Engineer: An asparagine sits on a helix in the middle of this site, with greasy side chains nearby. It belongs to an Rrf2 family transcriptional regulator from Vibrio fluvialis, and the binder is a nanobody.

The target sequence is: MDKRLCLAISILLEIASRGPDGKPATTQELANDLGASKTVTENILILLSRNGFIRARRAIGYQMATSPELITVHQVNKTVSSSNKKPFKSNVWAERIRSEEMTTTLYDLLTEMKYEEIVQ

The starting nanobody, numbered sequentially along its chain, is: QVQLQESGGGLVQPGGSLRLSCAASGSLSDFFFVGWYRQVPGKERELVATISSDGDTFFADSARGRFTISRGNAKNTVYLQMNNLKPEDTAVYYCWSLEDDDDFEETWGQGTQVTVSS

Predicted complex (target, then binder):
Amino acid sequence: MDKRLCLAISILLEIASRGPDGKPATTQELANDLGASKTVTENILILLSRNGFIRARRAIGYQMATSPELITVHQVNKTVSSSNKKPFKSNVWAERIRSEEMTTTLYDLLTEMKYEEIVQ
Amino acid sequence: QVQLQESGGGLVQPGGSLRLSCAASGSLSDFFFVGWYRQVPGKERELVATISSDGDTFFADSARGRFTISRGNAKNTVYLQMNNLKPEDTAVYYCWSLEDDDDFEETWGQGTQVTVSS
């Protein structure tokens, strides 16, 4: 998984893990929690917000704007990938892997995180 | 290694205009975002404007309506047109880019001073 997609998914998971009634996450909190550049984090947040995954609460932070069940890894990947990128080479193996990523949701990932926290 | 070089800064009176240029050593099609940040001494760098490889633009509230950002058609250059400048726009302006690759690397220019004073 490339760093770009990994960071975008990690941002969404961190915001979503706070729940629908949770405190919005600030850019600085997210950058610190993920060990990422504040400027990179800020631009990804803007992009995710413009594409409807999250919404900015002025002077407060970001919260989910779309239910995690409705957000797929494929949708996030399309958002953080340039349309100028060379198309991924197609083969039967690559199509299978890509198809599975297309159906994985943010909610599925959150559920896996909660199981890992319990097993600790 | 990609490098960014700013130009066009200077001293201008309130209400005036400046156009900043940022020249990239590589192709701008290799960047996911290119744009401008600014820094006032003693403060953190803050977003001014960015433009995506798809042409979508994003502006800070302080810049919206007064500034425009664009890319040159045949050049690896991004422009920031600043109109109706105010003393609070005084800062060092940095070109910034986010590479469209697996590493998602950012690059900064060296900065150009903009001073708005009567």
């Amino acid at each position: 998984m490339d760093k770009r997609l990994c960071l975008a998914i990690s941002i969404l998971l961190e915001i979503a893990s706070r729940g629908p009634d949770g405190k919005p996450a600030t850019t600085q909190e997210l950058a610190n929690d993920l060990g990422a550049s504040k400027t990179v984090t800020e631009n990804i947040l803007i992009l995710l917000s413009r594409n409807g995954f999250i919404r900015a609460r002025r002077a407060i932070g970001y919260q989910m704007a779309t239910s995690p069940e409705l957000i797929t890894v494929h949708q996030v990947n399309k958002t953080v990938s340039s349309s100028n990128k060379k198309p991924f080479k197609s083969n039967v193996w690559a199509e299978r892997i890509r198809s599975e990523e297309m159906t994985t949701t943010l909610y599925d990932l959150l559920t896996e995180m909660k199981y890992e926290e319990i097993v600790q | 290694q990609v490098q960014l070089q700013e130009s066009g800064g200077g001293l201008v009176q309130p209400g005036g205009s400046l156009r900043l240029s940022c020249a990239a050593s590589g192709s701008l099609s290799d960047f996911f975002f290119v744009g401008w940040y600014r820094q006032v001494p003693g403060k953190e760098r803050e977003l001014v404007a960015t433009i995506s490889s798809d042409g979508d633009t994003f502006f800070a509230d302080s810049a919206r309506g007064r500034f425009t950002i664009s890319r040159g058609n045949a050049k690896n250059t991004v422009y920031l047109q600043m109109n109706n400048l105010k003393p609070e726009d005084t800062a060092v302006y940095y070109c910034w880019s986010l590479e469209d690759d697996d590493d998602f690397e950012e690059t900064w220019g060296q900065g150009t001073q903009v001073t708005v004073s009567s």

How do they meet?

Analyst: Nothing here is measured in a lab: structures and outcomes alike are computed predictions. The target's asparagine, Asn43, shares its helix with Thr39, Val40, Ile46, Leu47 and Arg50, which face the nanobody's framework and CDR loops. CDR3 also reaches the target's Arg4 and the loop around Ser82. Each mutant is built on the working design, the best so far, and compared with it.

Engineer: Would D100W with F104Q, both in CDR3, hurt the predicted grip?

Analyst: Yes, it is expected to weaken binding. Asp100 has a salt bridge to the target's Arg4 and hydrogen bonds to Ser82 and Lys85, while tryptophan only leans on Arg4 and Ile44. Gln104 trades the phenylalanine's contacts with target Arg4, Val40 and Ile44 for Lys3, and the pose shifts. Either the lost charge pair or the lost nonpolar contact could be responsible.

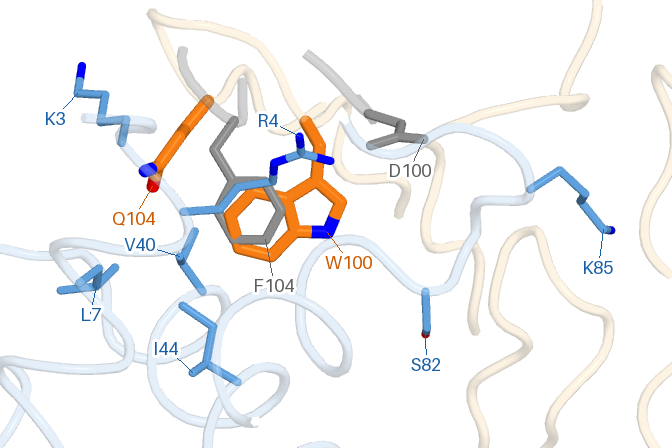
D100W and F104Q near target Arg4, Val40 and Ser82, with old side chains gray, new ones orange and target residues blue. Dashes in these pictures mark polar contacts in a single prediction; the description keeps to bonds found in a majority of the models.

Engineer: Which better describes F32L with F58N, a stronger binder or a weaker one?

Analyst: A weaker one, as modelled. In CDR1, Phe32 rests against the target's Leu47 and Val80, but leucine touches only Arg4. In CDR2, Asn58 keeps target Ile46 and loses Arg50. The smaller side chains probably cover too little surface, despite a new salt bridge from binder Asp61 to target Arg58.

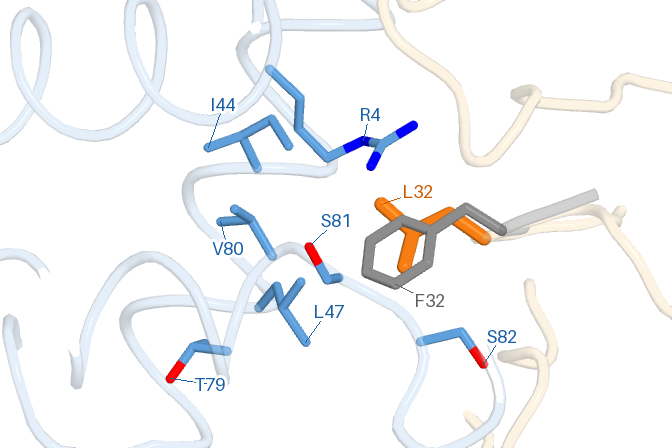
F32L beside target Arg4, Leu47 and Val80.

Engineer: Weaker or stronger with D101W and D102W in CDR3?

Analyst: Weaker, by prediction. Asp101 makes a backbone hydrogen bond with the target's Arg4, whereas tryptophan just grazes Lys85. Trp102 removes a like-charge pairing with target Asp2 and gains a backbone bond to Lys3. Neither ring finds much to lie against, so the bulk seems to buy little.

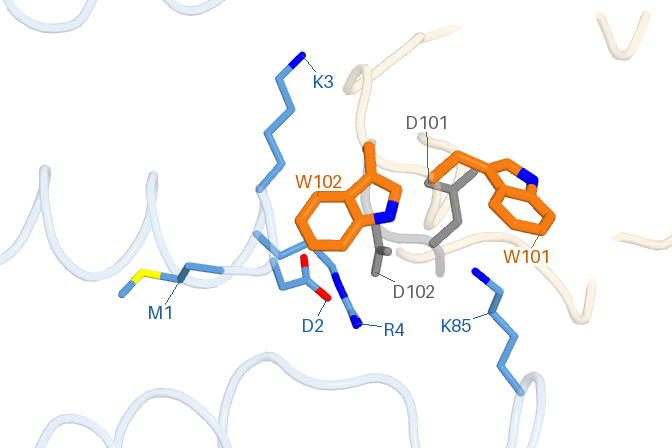
D101W and D102W near target Asp2, Lys3, Arg4 and Lys85.

Engineer: Does F33L with F58L impair binding?

Analyst: Yes, predicted binding is badly impaired. Phe33 in CDR1 lies against the target's Asn43 and Leu47, and Phe58 against Ile46 and Arg50. With both leucines, no reliable placement emerges, so there are no new contacts to read. Greasiness alone apparently cannot replace both rings.

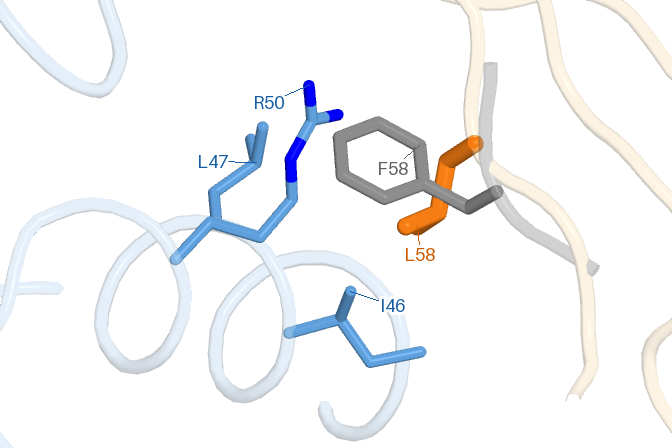
F58L beside target Ile46, Leu47 and Arg50.

Engineer: Would S29E with F32Y, both in CDR1, hurt the grip?

Analyst: No, it is predicted to improve it. Glu29, like the serine, only brushes the target's Asn84. Tyr32 gives up target Leu47 but keeps Val80, reaches Arg4 and Ile44, and hydrogen-bonds to the Val80 backbone. That makes tyrosine the more visible explanation, though neither mutation is isolated. Both enter the working design.

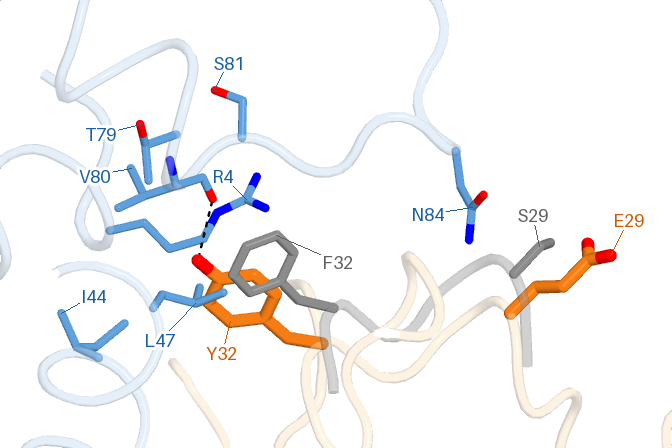
S29E and F32Y near target Arg4, Ile44, Val80 and Asn84.

Engineer: Is F33M with D102I the stronger binder or the weaker?

Analyst: The weaker, in the prediction. Met33 still touches the target's Asn43 and Leu47, while Ile102 loses the backbone bond that Asp102 now makes with Lys3. Binder Thr50, Trp96 and Leu98 also lose contacts along the central helix. A flexible methionine may brace that region less well than a ring.

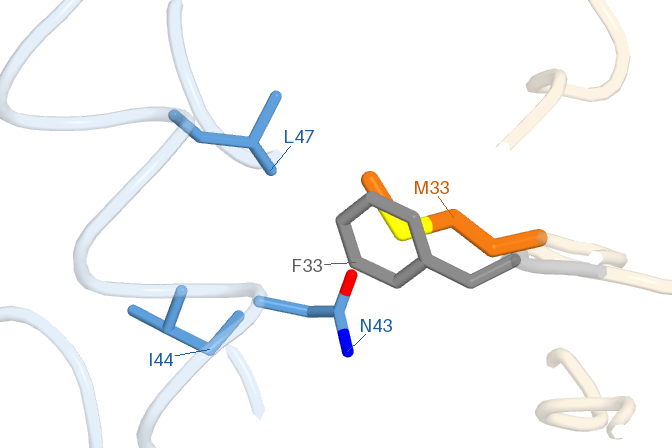
F33M beside target Asn43, Ile44 and Leu47.

Engineer: Weaker or stronger with F33S and D54S?

Analyst: Weaker is the expectation. Ser33 hardly reaches the target's Asn43 and leaves Leu47. In CDR2, Ser54 loses the aspartate's hydrogen bonds to target Ser83. The same neighbouring contacts vanish as with Met33, which suggests that the ring at 33 helps seat the residues around it.

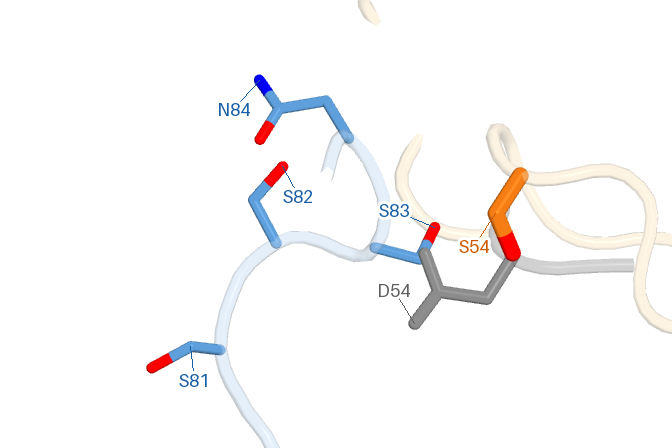
D54S beside the target loop from Ser81 to Asn84.

Engineer: Does F58Y alone impair binding?

Analyst: No, predicted binding is left intact. Tyrosine sits against the target's Ile46 just as phenylalanine does at this stage. The ring seems to be what counts, with the hydroxyl adding nothing evident. The working design keeps Phe58.

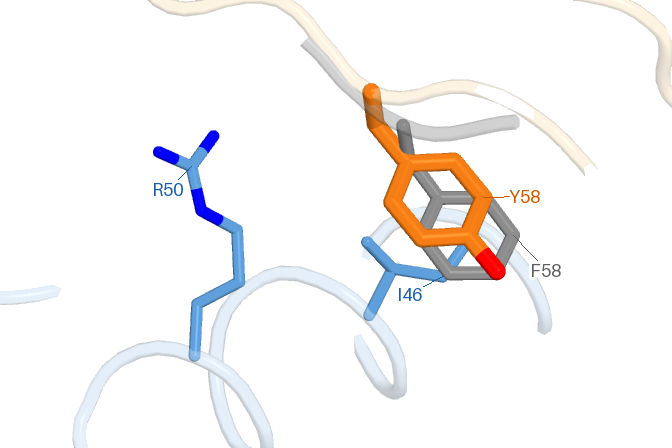
F58Y beside target Ile46 and Arg50.

Engineer: Would T50H in CDR2 with W96A in CDR3 hurt the grip?

Analyst: Yes, it is expected to weaken binding greatly. His50 keeps the threonine's hydrogen bond to the target's Asn43 and adds contact with Ile46. Ala96, however, reaches nothing, where tryptophan covers target Thr39 and Asn43. Binder Tyr37 also loses its bond to target Glu42. A cavity left by the tryptophan is plausible, though histidine may contribute.

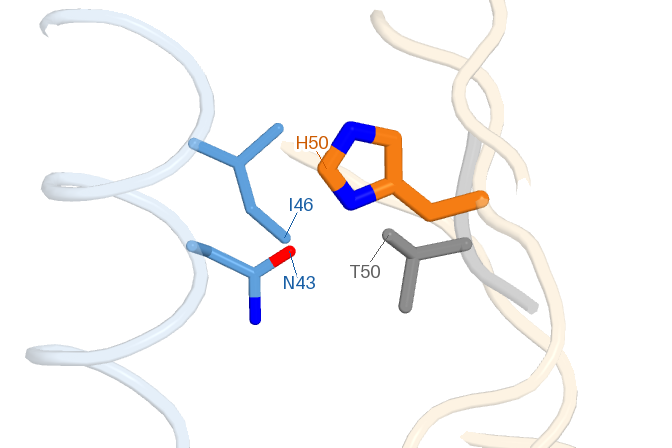
T50H beside target Asn43 and Ile46.

Engineer: Which describes Y32F with S52V, stronger or weaker?

Analyst: Stronger, as computed. The restored Phe32 gives up the tyrosine's hydrogen bond and contact with target Ile44, but spreads across Arg4, Leu47, Val80, Ser81 and Ser82. Position 52 in CDR2 makes no lasting target contact with either side chain. Binder Asp56 gains a salt bridge to target Arg50, while some hydrogen bonds elsewhere lapse. Valine might act by shaping its loop, but the credit cannot be divided. Both are carried forward.

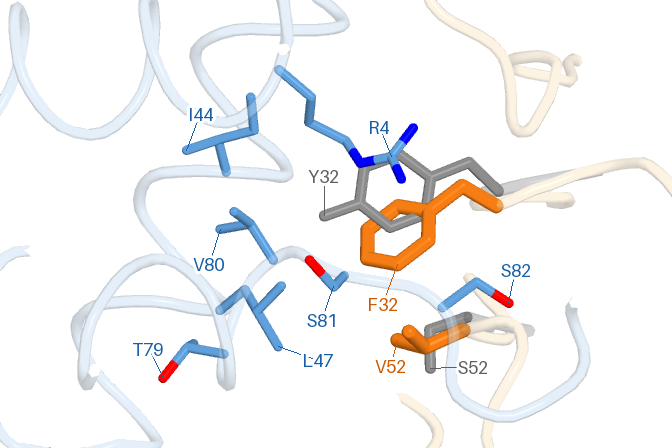
Y32F and S52V, with target Arg4, Leu47 and Val80 to Ser82.

Engineer: Weaker or stronger with S53E in CDR2?

Analyst: Neither, by prediction. Serine skims the target's Ser82 and Asn84, whereas glutamate lies against Ser82 and hydrogen-bonds to Ser83. A bond at this polar edge may merely replace one to water. Ser53 stays.

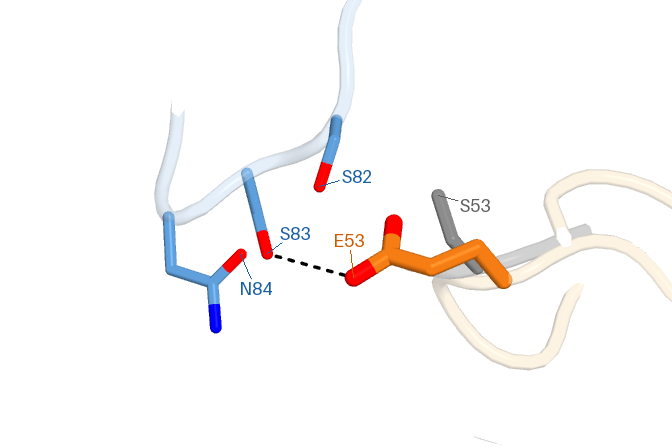
S53E beside target Ser82, Ser83 and Asn84.

Engineer: Does D30E with T50R impair binding?

Analyst: Yes, modelled binding is impaired. In CDR1, Glu30 loses the aspartate's faint touch on the target's Lys85. The binder's new arginine keeps the hydrogen bond to target Asn43 and presses against it, but Phe58 comes off target Leu47. Crowding is possible, although the contacts do not settle the cause.

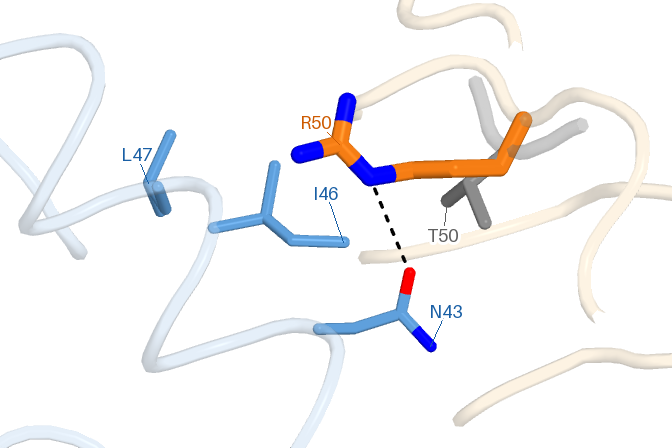
T50R beside target Asn43, Ile46 and Leu47.

Engineer: Would F33Y with D56Y hurt the grip?

Analyst: Yes, a large loss is predicted. Tyr33 adds a hydrogen bond to the backbone of the target's Asn43 but loses Ile44. Tyr56 lies against target Arg50 without the aspartate's salt bridge. Binder Asp54 picks up that arginine, yet Phe58 loses both it and target Leu47. The new side chains may disturb a close fit along the helix.

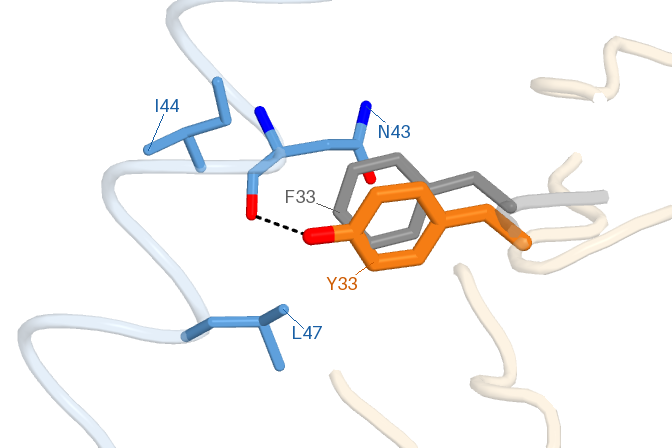
F33Y beside target Asn43, Ile44 and Leu47.

Engineer: Is S53K with D102H a stronger binder or a weaker one?

Analyst: Neither; it is predicted to bind equivalently. Lys53 only grazes the target's Ser82, much as serine does. His102 escapes the like charge of target Asp2 and meets Phe88. Position 53 appears to tolerate either charge, and relieving the repulsion at 102 shows no clear benefit. Neither mutation is kept.

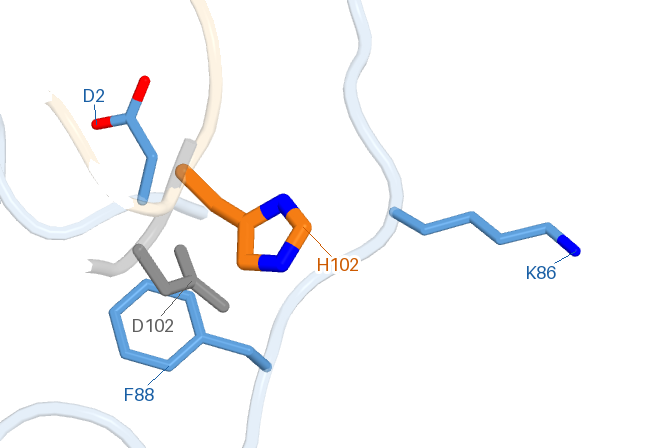
D102H near target Asp2, Lys86 and Phe88.

Engineer: Weaker or stronger with D30Q?

Analyst: Neither, as modelled. Glutamine drops the marginal contact with the target's Lys85 at no apparent cost, and Asp30 stays. Since Glu30 loses the same contact, this points toward T50R as the likelier problem in that earlier pair.

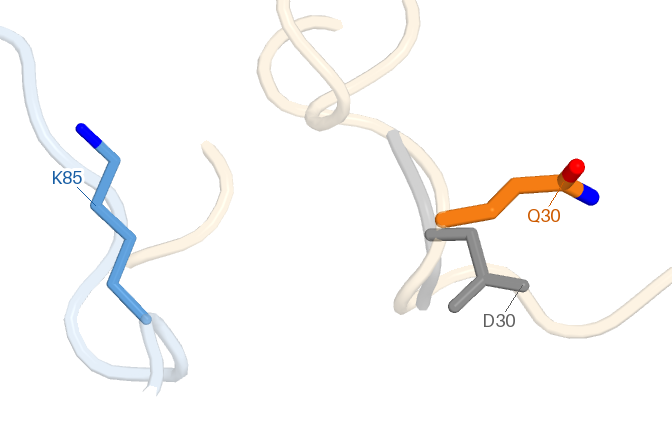
D30Q near target Lys85.

Engineer: Does F104L impair binding?

Analyst: No, it improves predicted binding, and here the mutation stands alone. Phe104 contacts the target's Lys3, Arg4 and Val40, while leucine keeps Lys3 and Arg4 and exchanges Val40 for Leu7. Binder Asp101 and Asp102 gain backbone hydrogen bonds with target Arg4 and Lys3. A compact nonpolar side chain probably lets CDR3 settle against this helix. Leu104 joins the working design.

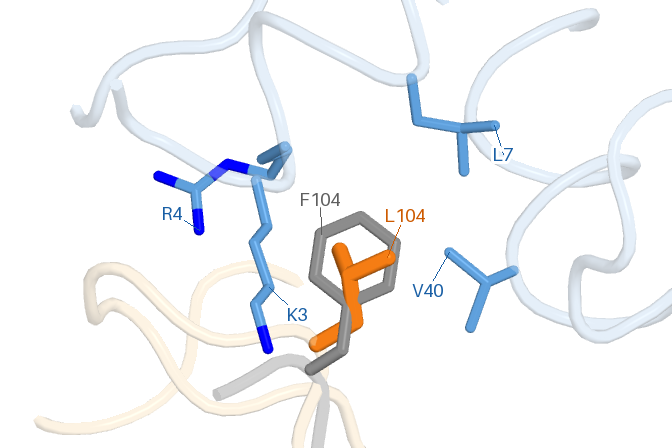
F104L among target Lys3, Arg4, Leu7 and Val40.

Engineer: Would D102E with L104F hurt the grip?

Analyst: Yes, it is expected to weaken binding. Glu102 retains a backbone bond with the target's Lys3 but loses contact with Lys89. Phe104 regains target Val40 and keeps Leu7, yet binder Asp101 loses its bond to Arg4. That fits the preference for leucine, though glutamate may share the blame.

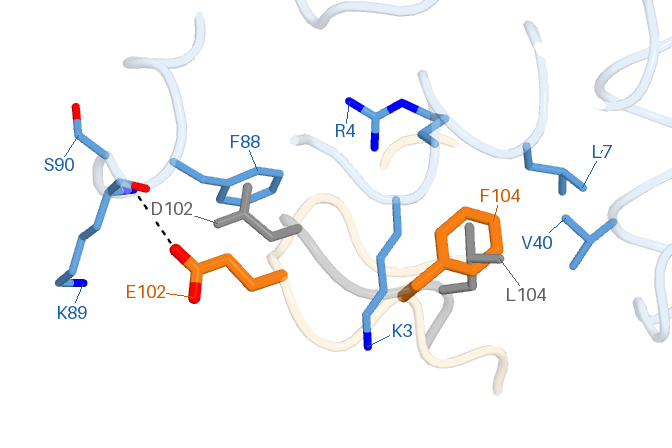
D102E and L104F near target Lys3, Arg4, Leu7 and Lys89.

Engineer: Which describes F32E with F58E, stronger or weaker?

Analyst: Far weaker, by prediction. Glu32 keeps only the target's Arg4, abandoning Leu47 and the stretch from Val80 to Ser82. Glu58 holds target Ile46 and forms a salt bridge with Arg50, but leaves Leu47. The charge pair seems poor compensation for uncovering nonpolar surface.

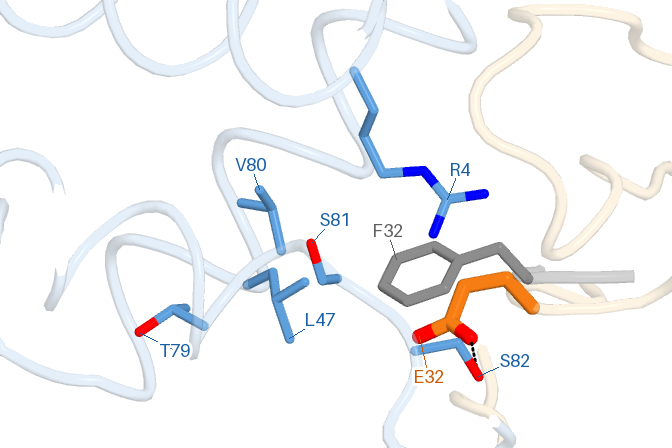
F32E beside target Arg4, Leu47 and Val80 to Ser82.

Engineer: Which design comes out best overall?

Analyst: The one carrying S29E, S52V and F104L, with position 32 back at phenylalanine. It is predicted to bind far better than the start, with a confidently modelled interface.

Its sequence is: QVQLQESGGGLVQPGGSLRLSCAASGSLEDFFFVGWYRQVPGKERELVATIVSDGDTFFADSARGRFTISRGNAKNTVYLQMNNLKPEDTAVYYCWSLEDDDDLEETWGQGTQVTVSS

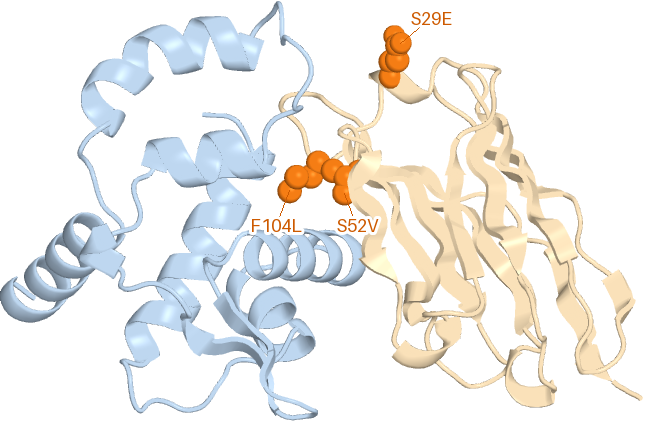
The final complex, with the target pale blue, the binder pale orange and side chains that differ from the start as orange spheres.

Engineer: So what does this target want from a binder?

Analyst: The predictions favor aromatic cover over the target's central helix and nearby Val80. That means phenylalanine or tyrosine at binder positions 32 and 58, phenylalanine at 33 and tryptophan at 96. Most of this evidence comes from paired mutations, so individual shares are uncertain. The clearest single preference is leucine over phenylalanine at 104, against target Lys3, Arg4 and Leu7.

Around that core, the favored design keeps a small Thr50 and framework Tyr37 bonded to target Asn43. Its acidic residues face the target's basic ones: Asp100 with Arg4, Asp56 with Arg50, Asp103 with Lys3 and Glu44 with Lys38, the last two untested by mutation. Binder positions 30 and 53 look tolerant but offer no evident gain.

The predictions argue against shrinking the core rings or exchanging them for charges, enlarging binder position 50, and putting bulky aromatics in place of the aspartates at 56, 100 and 101. An extra hydrogen bond or salt bridge is not expected to repay a poorer nonpolar fit.